# Side-chain replacements in a minibinder for an archaeal DUF3368 protein

We start with a 92-residue minibinder that rests a long loop and its fourth helix against the target, a DUF3368 domain-containing protein from Archaea.

Here is the target: MIVDSTVLISLGNIGKLDLLSECVIPEKVIKEVTKEPAKSALNSLKFRLIIPSTKSRRKALEILGDEEETGDSDVVAALIENPHYVVATDDRRIRNVCKALGGKVTGTLGIVIHSAKTGKIAKSEALEIVKQLDASGFRMSLELYEKVKEILDRI

And here is the starting design: SNEENEEKIIDIMKPLYELFAEQMKGDDEFFSNKTLKVTDKEEKLLSQIKKVAKGFSIKKIKKIAKKFVKKYKVDEDGGETFYYFVIYYANV

In silico complex, binder last:
Amino acid sequence: MIVDSTVLISLGNIGKLDLLSECVIPEKVIKEVTKEPAKSALNSLKFRLIIPSTKSRRKALEILGDEEETGDSDVVAALIENPHYVVATDDRRIRNVCKALGGKVTGTLGIVIHSAKTGKIAKSEALEIVKQLDASGFRMSLELYEKVKEILDRI
Amino acid sequence: SNEENEEKIIDIMKPLYELFAEQMKGDDEFFSNKTLKVTDKEEKLLSQIKKVAKGFSIKKIKKIAKKFVKKYKVDEDGGETFYYFVIYYANV
């Protein structure tokens, strides 16, 4: 699973990076995680570093219409090189780009829901995590919260 | 003229979008598990776009796609995904 900074920050801020398994993190994504508590939480996460090729990075910039390499372009470049990996991101633009490239896409809430569905965590624990995300500044409309709660109740 | 070519691209985008949207039908909000593929029909339409759009900048194709989305009242996320699909596979 290719993980971007939005997911690392959201889960890292509530101490739940352990929900991530088989993480692949692009070089420029790591450089964007600069604030605590997520920065320190990242040090204990087991992940594989990926450094996309110059060719893949250039293609990613063209697709995005961006001038400078960032975590965003590195996520897209990593997907180009590894088209079978799931991309974990909450960034609307990056989700849409990755879908367009034929990639499978999840986000912070999708990871929590999946963890409950597979029995990695109890559904009551997943609901507590959703509350922690909301309290930590993860943007969640009432409608989105109700959808997530309904899905978790049906597990 | 460039205006005529813009209208031609919008006209080609309509059937291309219909094929694209059918592939994405029923995709999950939290985990997008649909894998977009370029079928022979889509490849032909993308080739037509590439020919008509010869010499157009990526920025201009983005404007044309925004006009398409507005004309046919496509939802914002579906329209943005479709725009990137066109850019990547038409190689314009």

Every structure and binding effect we discuss is computed by a prediction model, with nothing measured in a laboratory.

In the binder's loop, F30 nestles among the target's L109, I113, L144, V148 and I151, while S32 pairs its backbone with that of target V105. The fourth helix runs from the target's R92 and N96 across to its I63 and L101. Each new design is made from the best so far, which we call the parent, and is compared with it.

## D77M

We first try D77M, in the fourth helix, and predicted affinity falls. The aspartate forms a salt bridge with the target's R92 and a hydrogen bond with its N96. Methionine still lies against that arginine but makes neither polar link, so at least one of them probably matters. We keep D77.

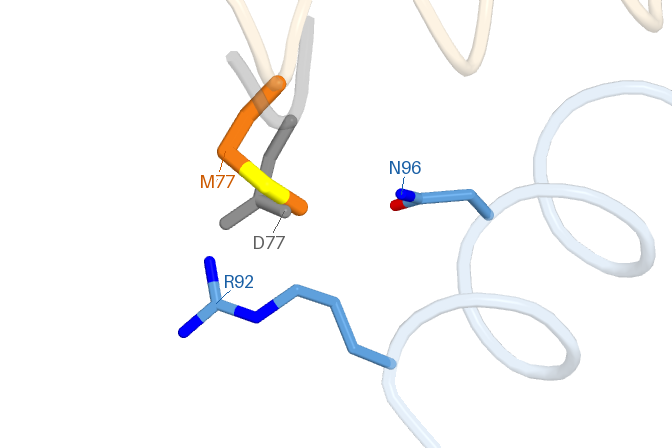
D77M beside R92 and N96, with the old side chain in gray, the new one in orange and target residues in blue. Dashes in these pictures mark polar contacts in a single prediction; the text goes by what most predictions agree on, which may be fewer bonds.

## L36E

The loop replacement L36E is computed to be unfavorable. Leucine rests on the target's A100, whereas glutamate finds no lasting partner, and the binder's F31, N33 and T35 lose contacts too. A charged group seems a poor match for alanine's methyl, so the leucine stays.

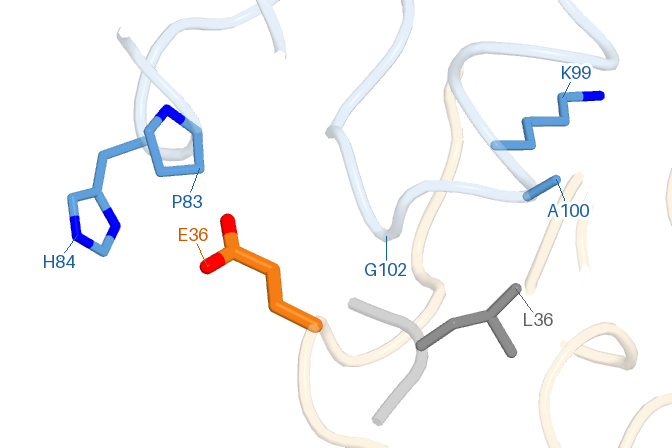
L36E with the target's K99, A100 and G102.

## I58R

With I58R, in the third helix, predicted affinity rises. Isoleucine simply leans on the target's E62. Arginine lies against target I63 and hydrogen-bonds to the backbone of both residues. Its long reach and hydrogen-bond donors suit backbone carbonyls near the end of a helix, which plausibly explains the gain. This design becomes the parent.

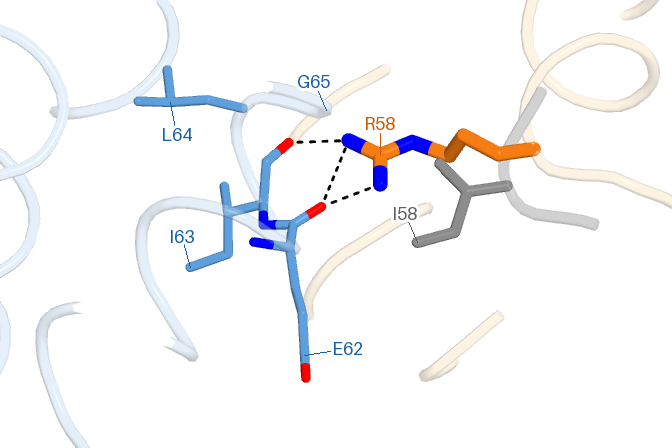
I58R with target residues E62, I63, L64 and G65.

## D77N

D77N is predicted to be harmless, leaving us about level. Asparagine gives up the salt bridge but hydrogen-bonds to both R92 and N96 on the target, and the binder's E80 now pairs with that arginine. A negative charge at position 77 therefore looks dispensable. Without a gain, the parent stands.

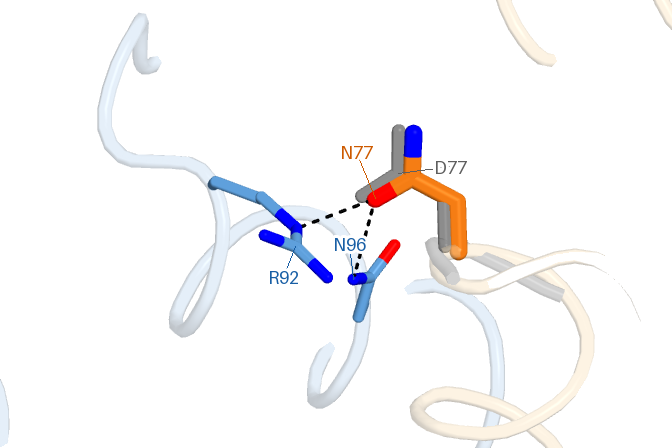
D77N next to the target's R92 and N96.

## T35P

Back in the loop, T35P leaves predicted affinity essentially unchanged. Threonine only grazes the target's G102 and K104, and proline brushes the glycine alone, so there is apparently little to lose or win. We retain T35.

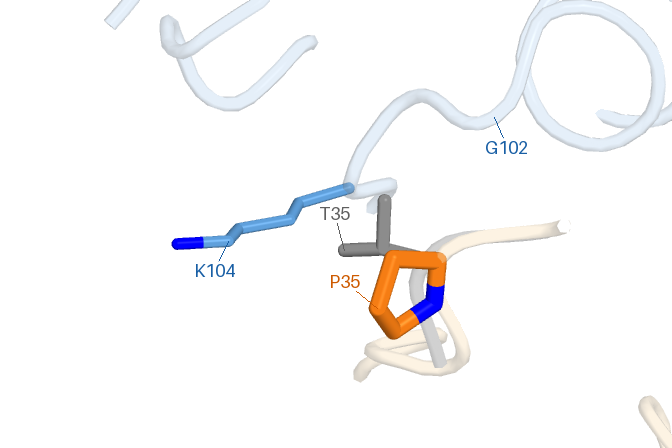
T35P near the target's G102 and K104.

## E80R

The E80R design is expected to be a much weaker binder. This fourth-helix glutamate hydrogen-bonds to the target's N96, while arginine merely rests against it. The binder's L36, R58 and D77 also lose contacts. Bringing a positive charge close to the target's R92 and R93 is a likely cause, and we discard it.

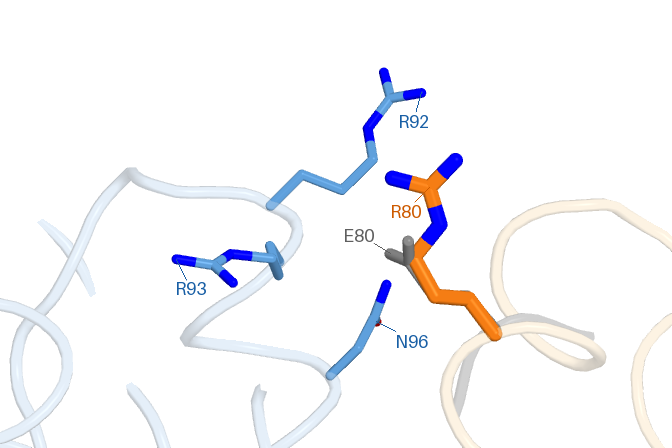
E80R among target residues R92, R93 and N96.

## D77W

Predicted affinity falls sharply with D77W. Like methionine, tryptophan touches the target's R92 but loses the salt bridge and the hydrogen bond to target N96. The binder's E80 takes over the salt bridge, just as with asparagine, so the difference probably lies in the missing hydrogen bonding and added bulk. The parent holds.

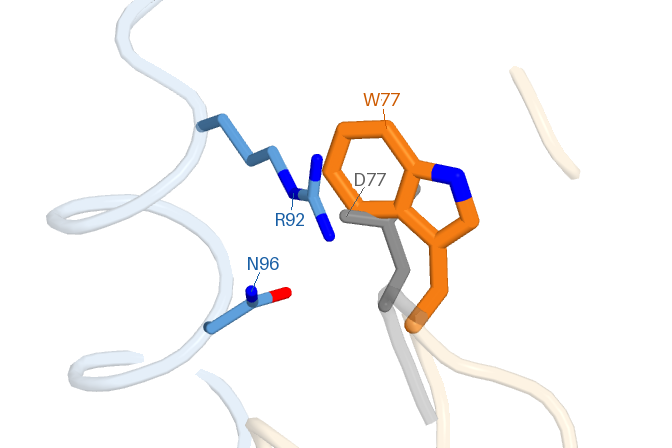
D77W alongside the target's R92 and N96.

## N33Y, R58E and E80D

Together, N33Y, R58E and E80D are far inferior by the score. In the loop, tyrosine hardly reaches target K104, on which asparagine rests. Glutamate cannot donate arginine's hydrogen bonds to the backbone of target E62 and I63, and the shorter D80 loses the bond to target N96. We cannot divide the blame, and we keep none of them.

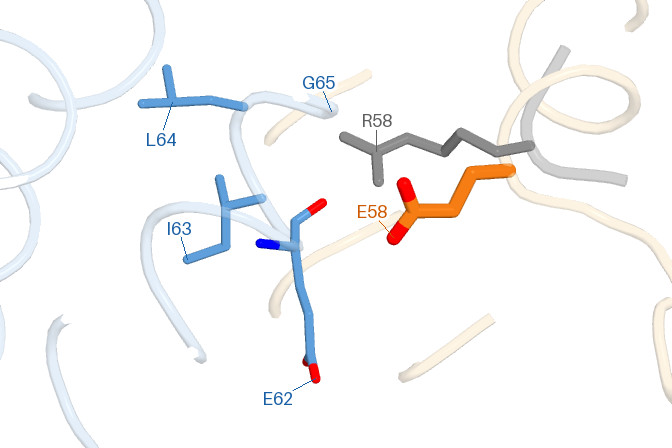
R58E with the target's E62 through G65.

## L36S, E76W and Y84M

The combination of L36S, E76W and Y84M is computed to be strongly unfavorable. In the parent, L36 covers target A100, E76 forms a salt bridge with target R92, and Y84 spreads its ring over the target's I63, R93 and V97. The new design cannot be placed reliably, so we have no new contacts to explain the drop. We set it aside.

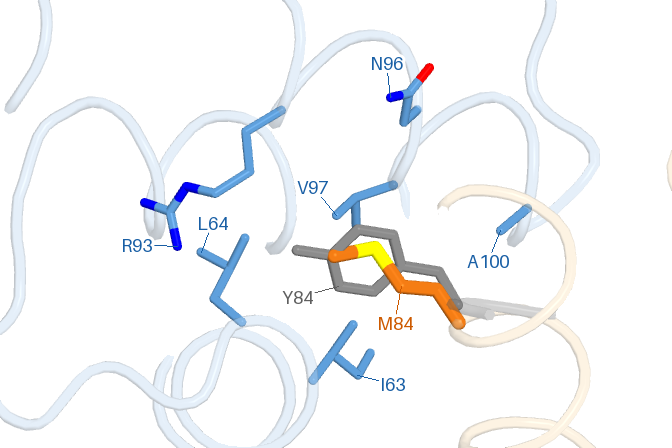
Y84M amid target residues including I63, R93 and V97.

## F31Y, L36N and F85E

F31Y, L36N and F85E are predicted to be very harmful as a set. The parent's F31 sits on target V86 and T106, while L36 meets target A100 and F85, in the fourth helix, skims it. Making these side chains more polar may cost hydrophobic packing, but again there is no trustworthy arrangement to inspect. The parent remains.

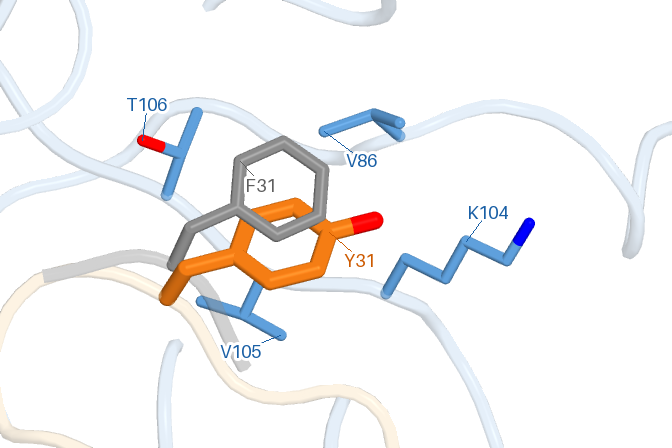
F31Y by the target's V86, K104, V105 and T106.

## F31H

On its own, F31H is computed to be neutral. Histidine leaves the target's V86, hydrogen-bonds to its T106 and touches its H114. Elsewhere, binder D28 gains a salt bridge to target K117, while binder S32 and N33 lose some packing. These trades seem to cancel, and we stay with F31.

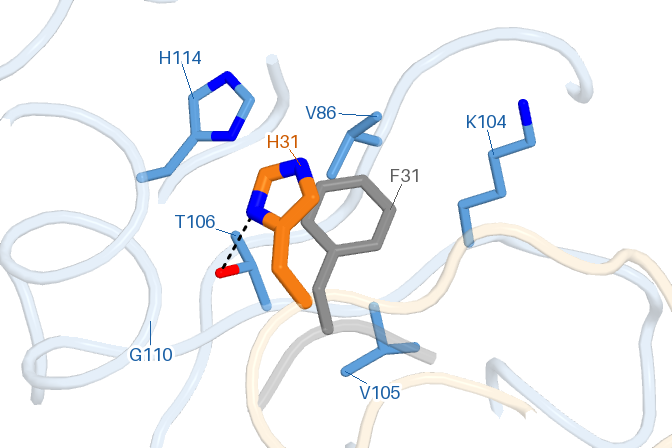
F31H with target residues including V86, T106 and H114.

## F31I, E76H and E80N

A design with F31I, E76H and E80N is about equal by the score. Isoleucine swaps the target's V86 and T106 for its G110 and H114. Histidine drops the salt bridge to target R92, and asparagine touches target N96 without the hydrogen bond. Those links appear expendable, at least in this combination, which we do not adopt.

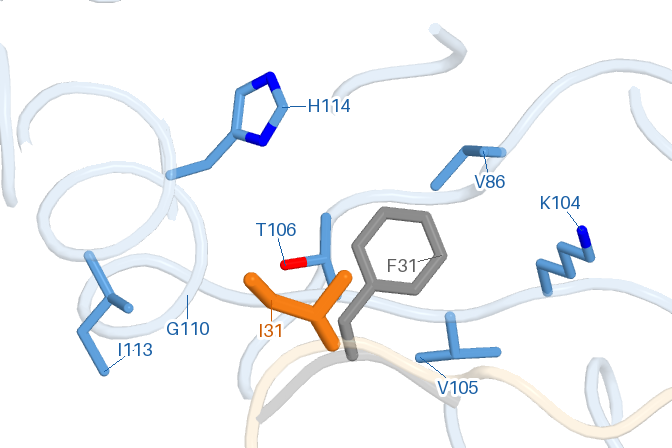
F31I near the target's V86, T106, G110 and H114.

## Y88R

Y88R, late in the fourth helix, is expected to give a weaker binder. Tyrosine lies across the target's K59, I63 and L101. Arginine keeps the hydrophobic partners but brings its positive charge close to the lysine, so repulsion is a reasonable explanation. We keep the tyrosine.

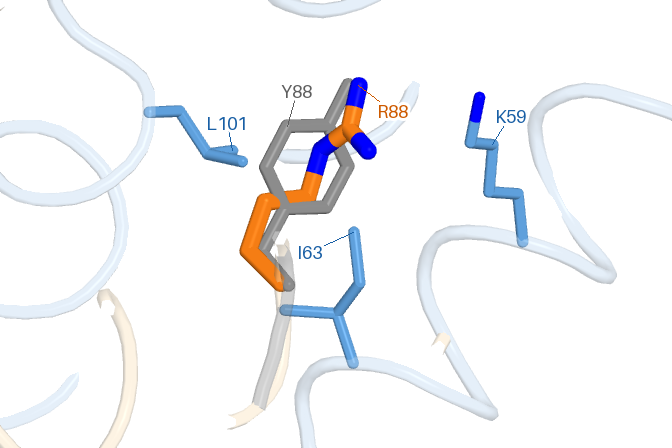
Y88R beside target residues K59, I63 and L101.

## E76Q

Predicted affinity hardly moves with E76Q. Early in the fourth helix, the salt bridge to target R92 becomes a simple packing contact. Surface salt bridges often contribute little because water competes for both charges, and that may apply here. The parent is unchanged.

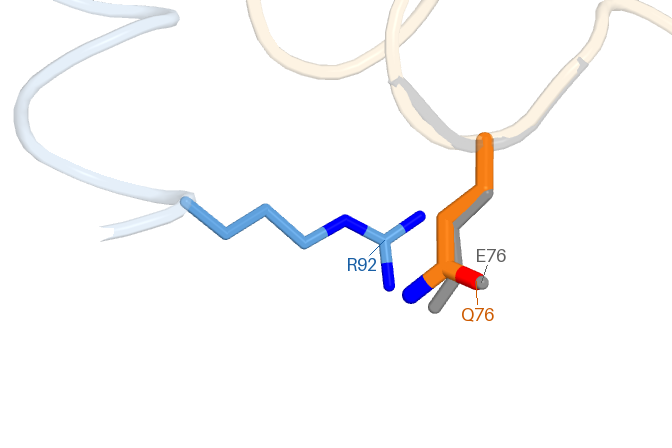
E76Q and the target's R92.

## Y89Q

The Y89Q design is inferior by the score. This fourth-helix tyrosine only skims the target's A100, L101 and G102, and glutamine just brushes the alanine. Such light contacts do not explain the result well, though binder R58 also loses its hydrogen bond to the backbone of target I63. We leave this replacement behind.

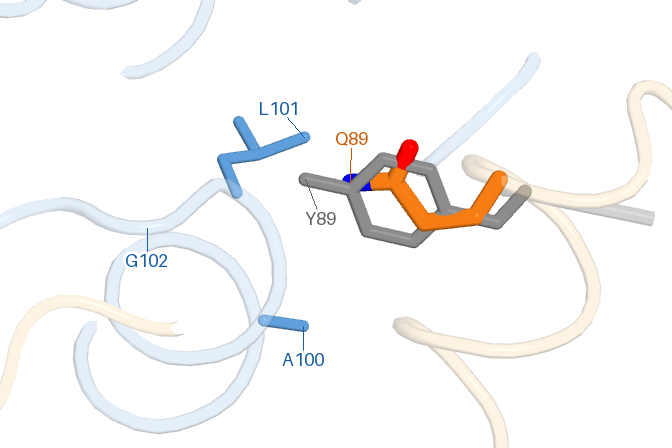
Y89Q near the target's A100, L101 and G102.

## D77N, T81I and Y89H

Combining D77N, T81I and Y89H, all in the fourth helix, is computed to be favorable. Asparagine keeps the hydrogen bond to target N96, while binder E80 takes over the salt bridge to target R92. Isoleucine loses threonine's hydrogen bond but offers a larger nonpolar surface to the target's N96, K99 and A100. Histidine turns a glancing contact into a hydrogen bond with that alanine's backbone.

Since D77N alone is neutral in the predictions, the gain may come from either of the others or from the combination. All three go into the new parent.

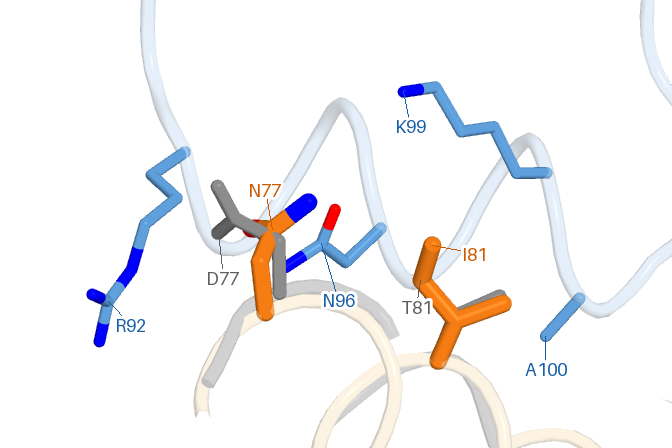
T81I and D77N with the target's R92, N96, K99 and A100.

## L36H, E76D and I81A

With L36H, E76D and I81A, predicted affinity falls steeply. Histidine loses leucine's hold on target A100, and alanine keeps target N96 but no longer reaches the target's K99 or A100. Although D76 makes a backbone hydrogen bond to target R92, binder N77 loses its bond to target N96. Thinner packing is a plausible cause, but no replacement is isolated, and the parent stays.

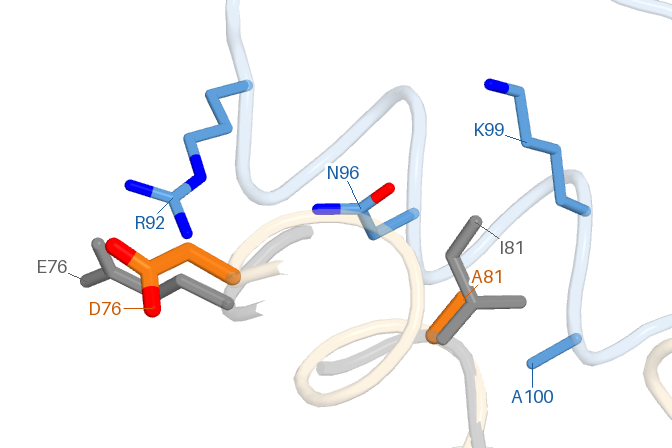
I81A and E76D with target residues R92, N96, K99 and A100.

## The design with I58R, D77N, T81I and Y89H

Our best design carries these four replacements. Its interface is confidently predicted, and it is expected to be a much stronger binder than the starting design.

Here is its sequence: SNEENEEKIIDIMKPLYELFAEQMKGDDEFFSNKTLKVTDKEEKLLSQIKKVAKGFSRKKIKKIAKKFVKKYKVDENGGEIFYYFVIYHANV

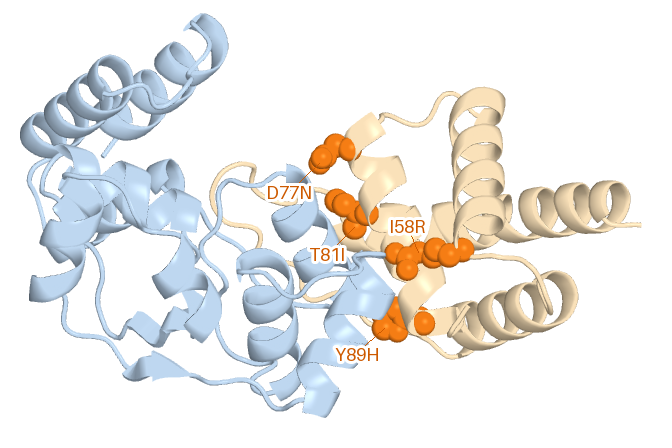
The whole final complex, with the target in pale blue, the binder in pale orange and the replaced side chains as orange spheres.

So what does this target want? Along the binder's helices, the predictions favor an arginine at 58 that can bond to the target's backbone, and a small hydrogen-bonding residue at 77, aspartate or asparagine, facing target N96. They favor glutamate at 80 and tyrosine at 88 over arginine, and isoleucine at 81 with histidine at 89 when these accompany N77.

In the binder's loop, they favor leucine at 36: every design that replaces it is predicted to be weaker, although only L36E tests it alone. The binder's F30, S32 and Y84 also carry the modelled interface, through ring packing and backbone pairing, but none is tested singly. Its positions 31, 35 and 76 tolerate some variation.

The predictions suggest avoiding positive charge beside the target's K59, R92 and R93, large nonpolar side chains at binder position 77, and any loss of hydrophobic cover over the target's A100.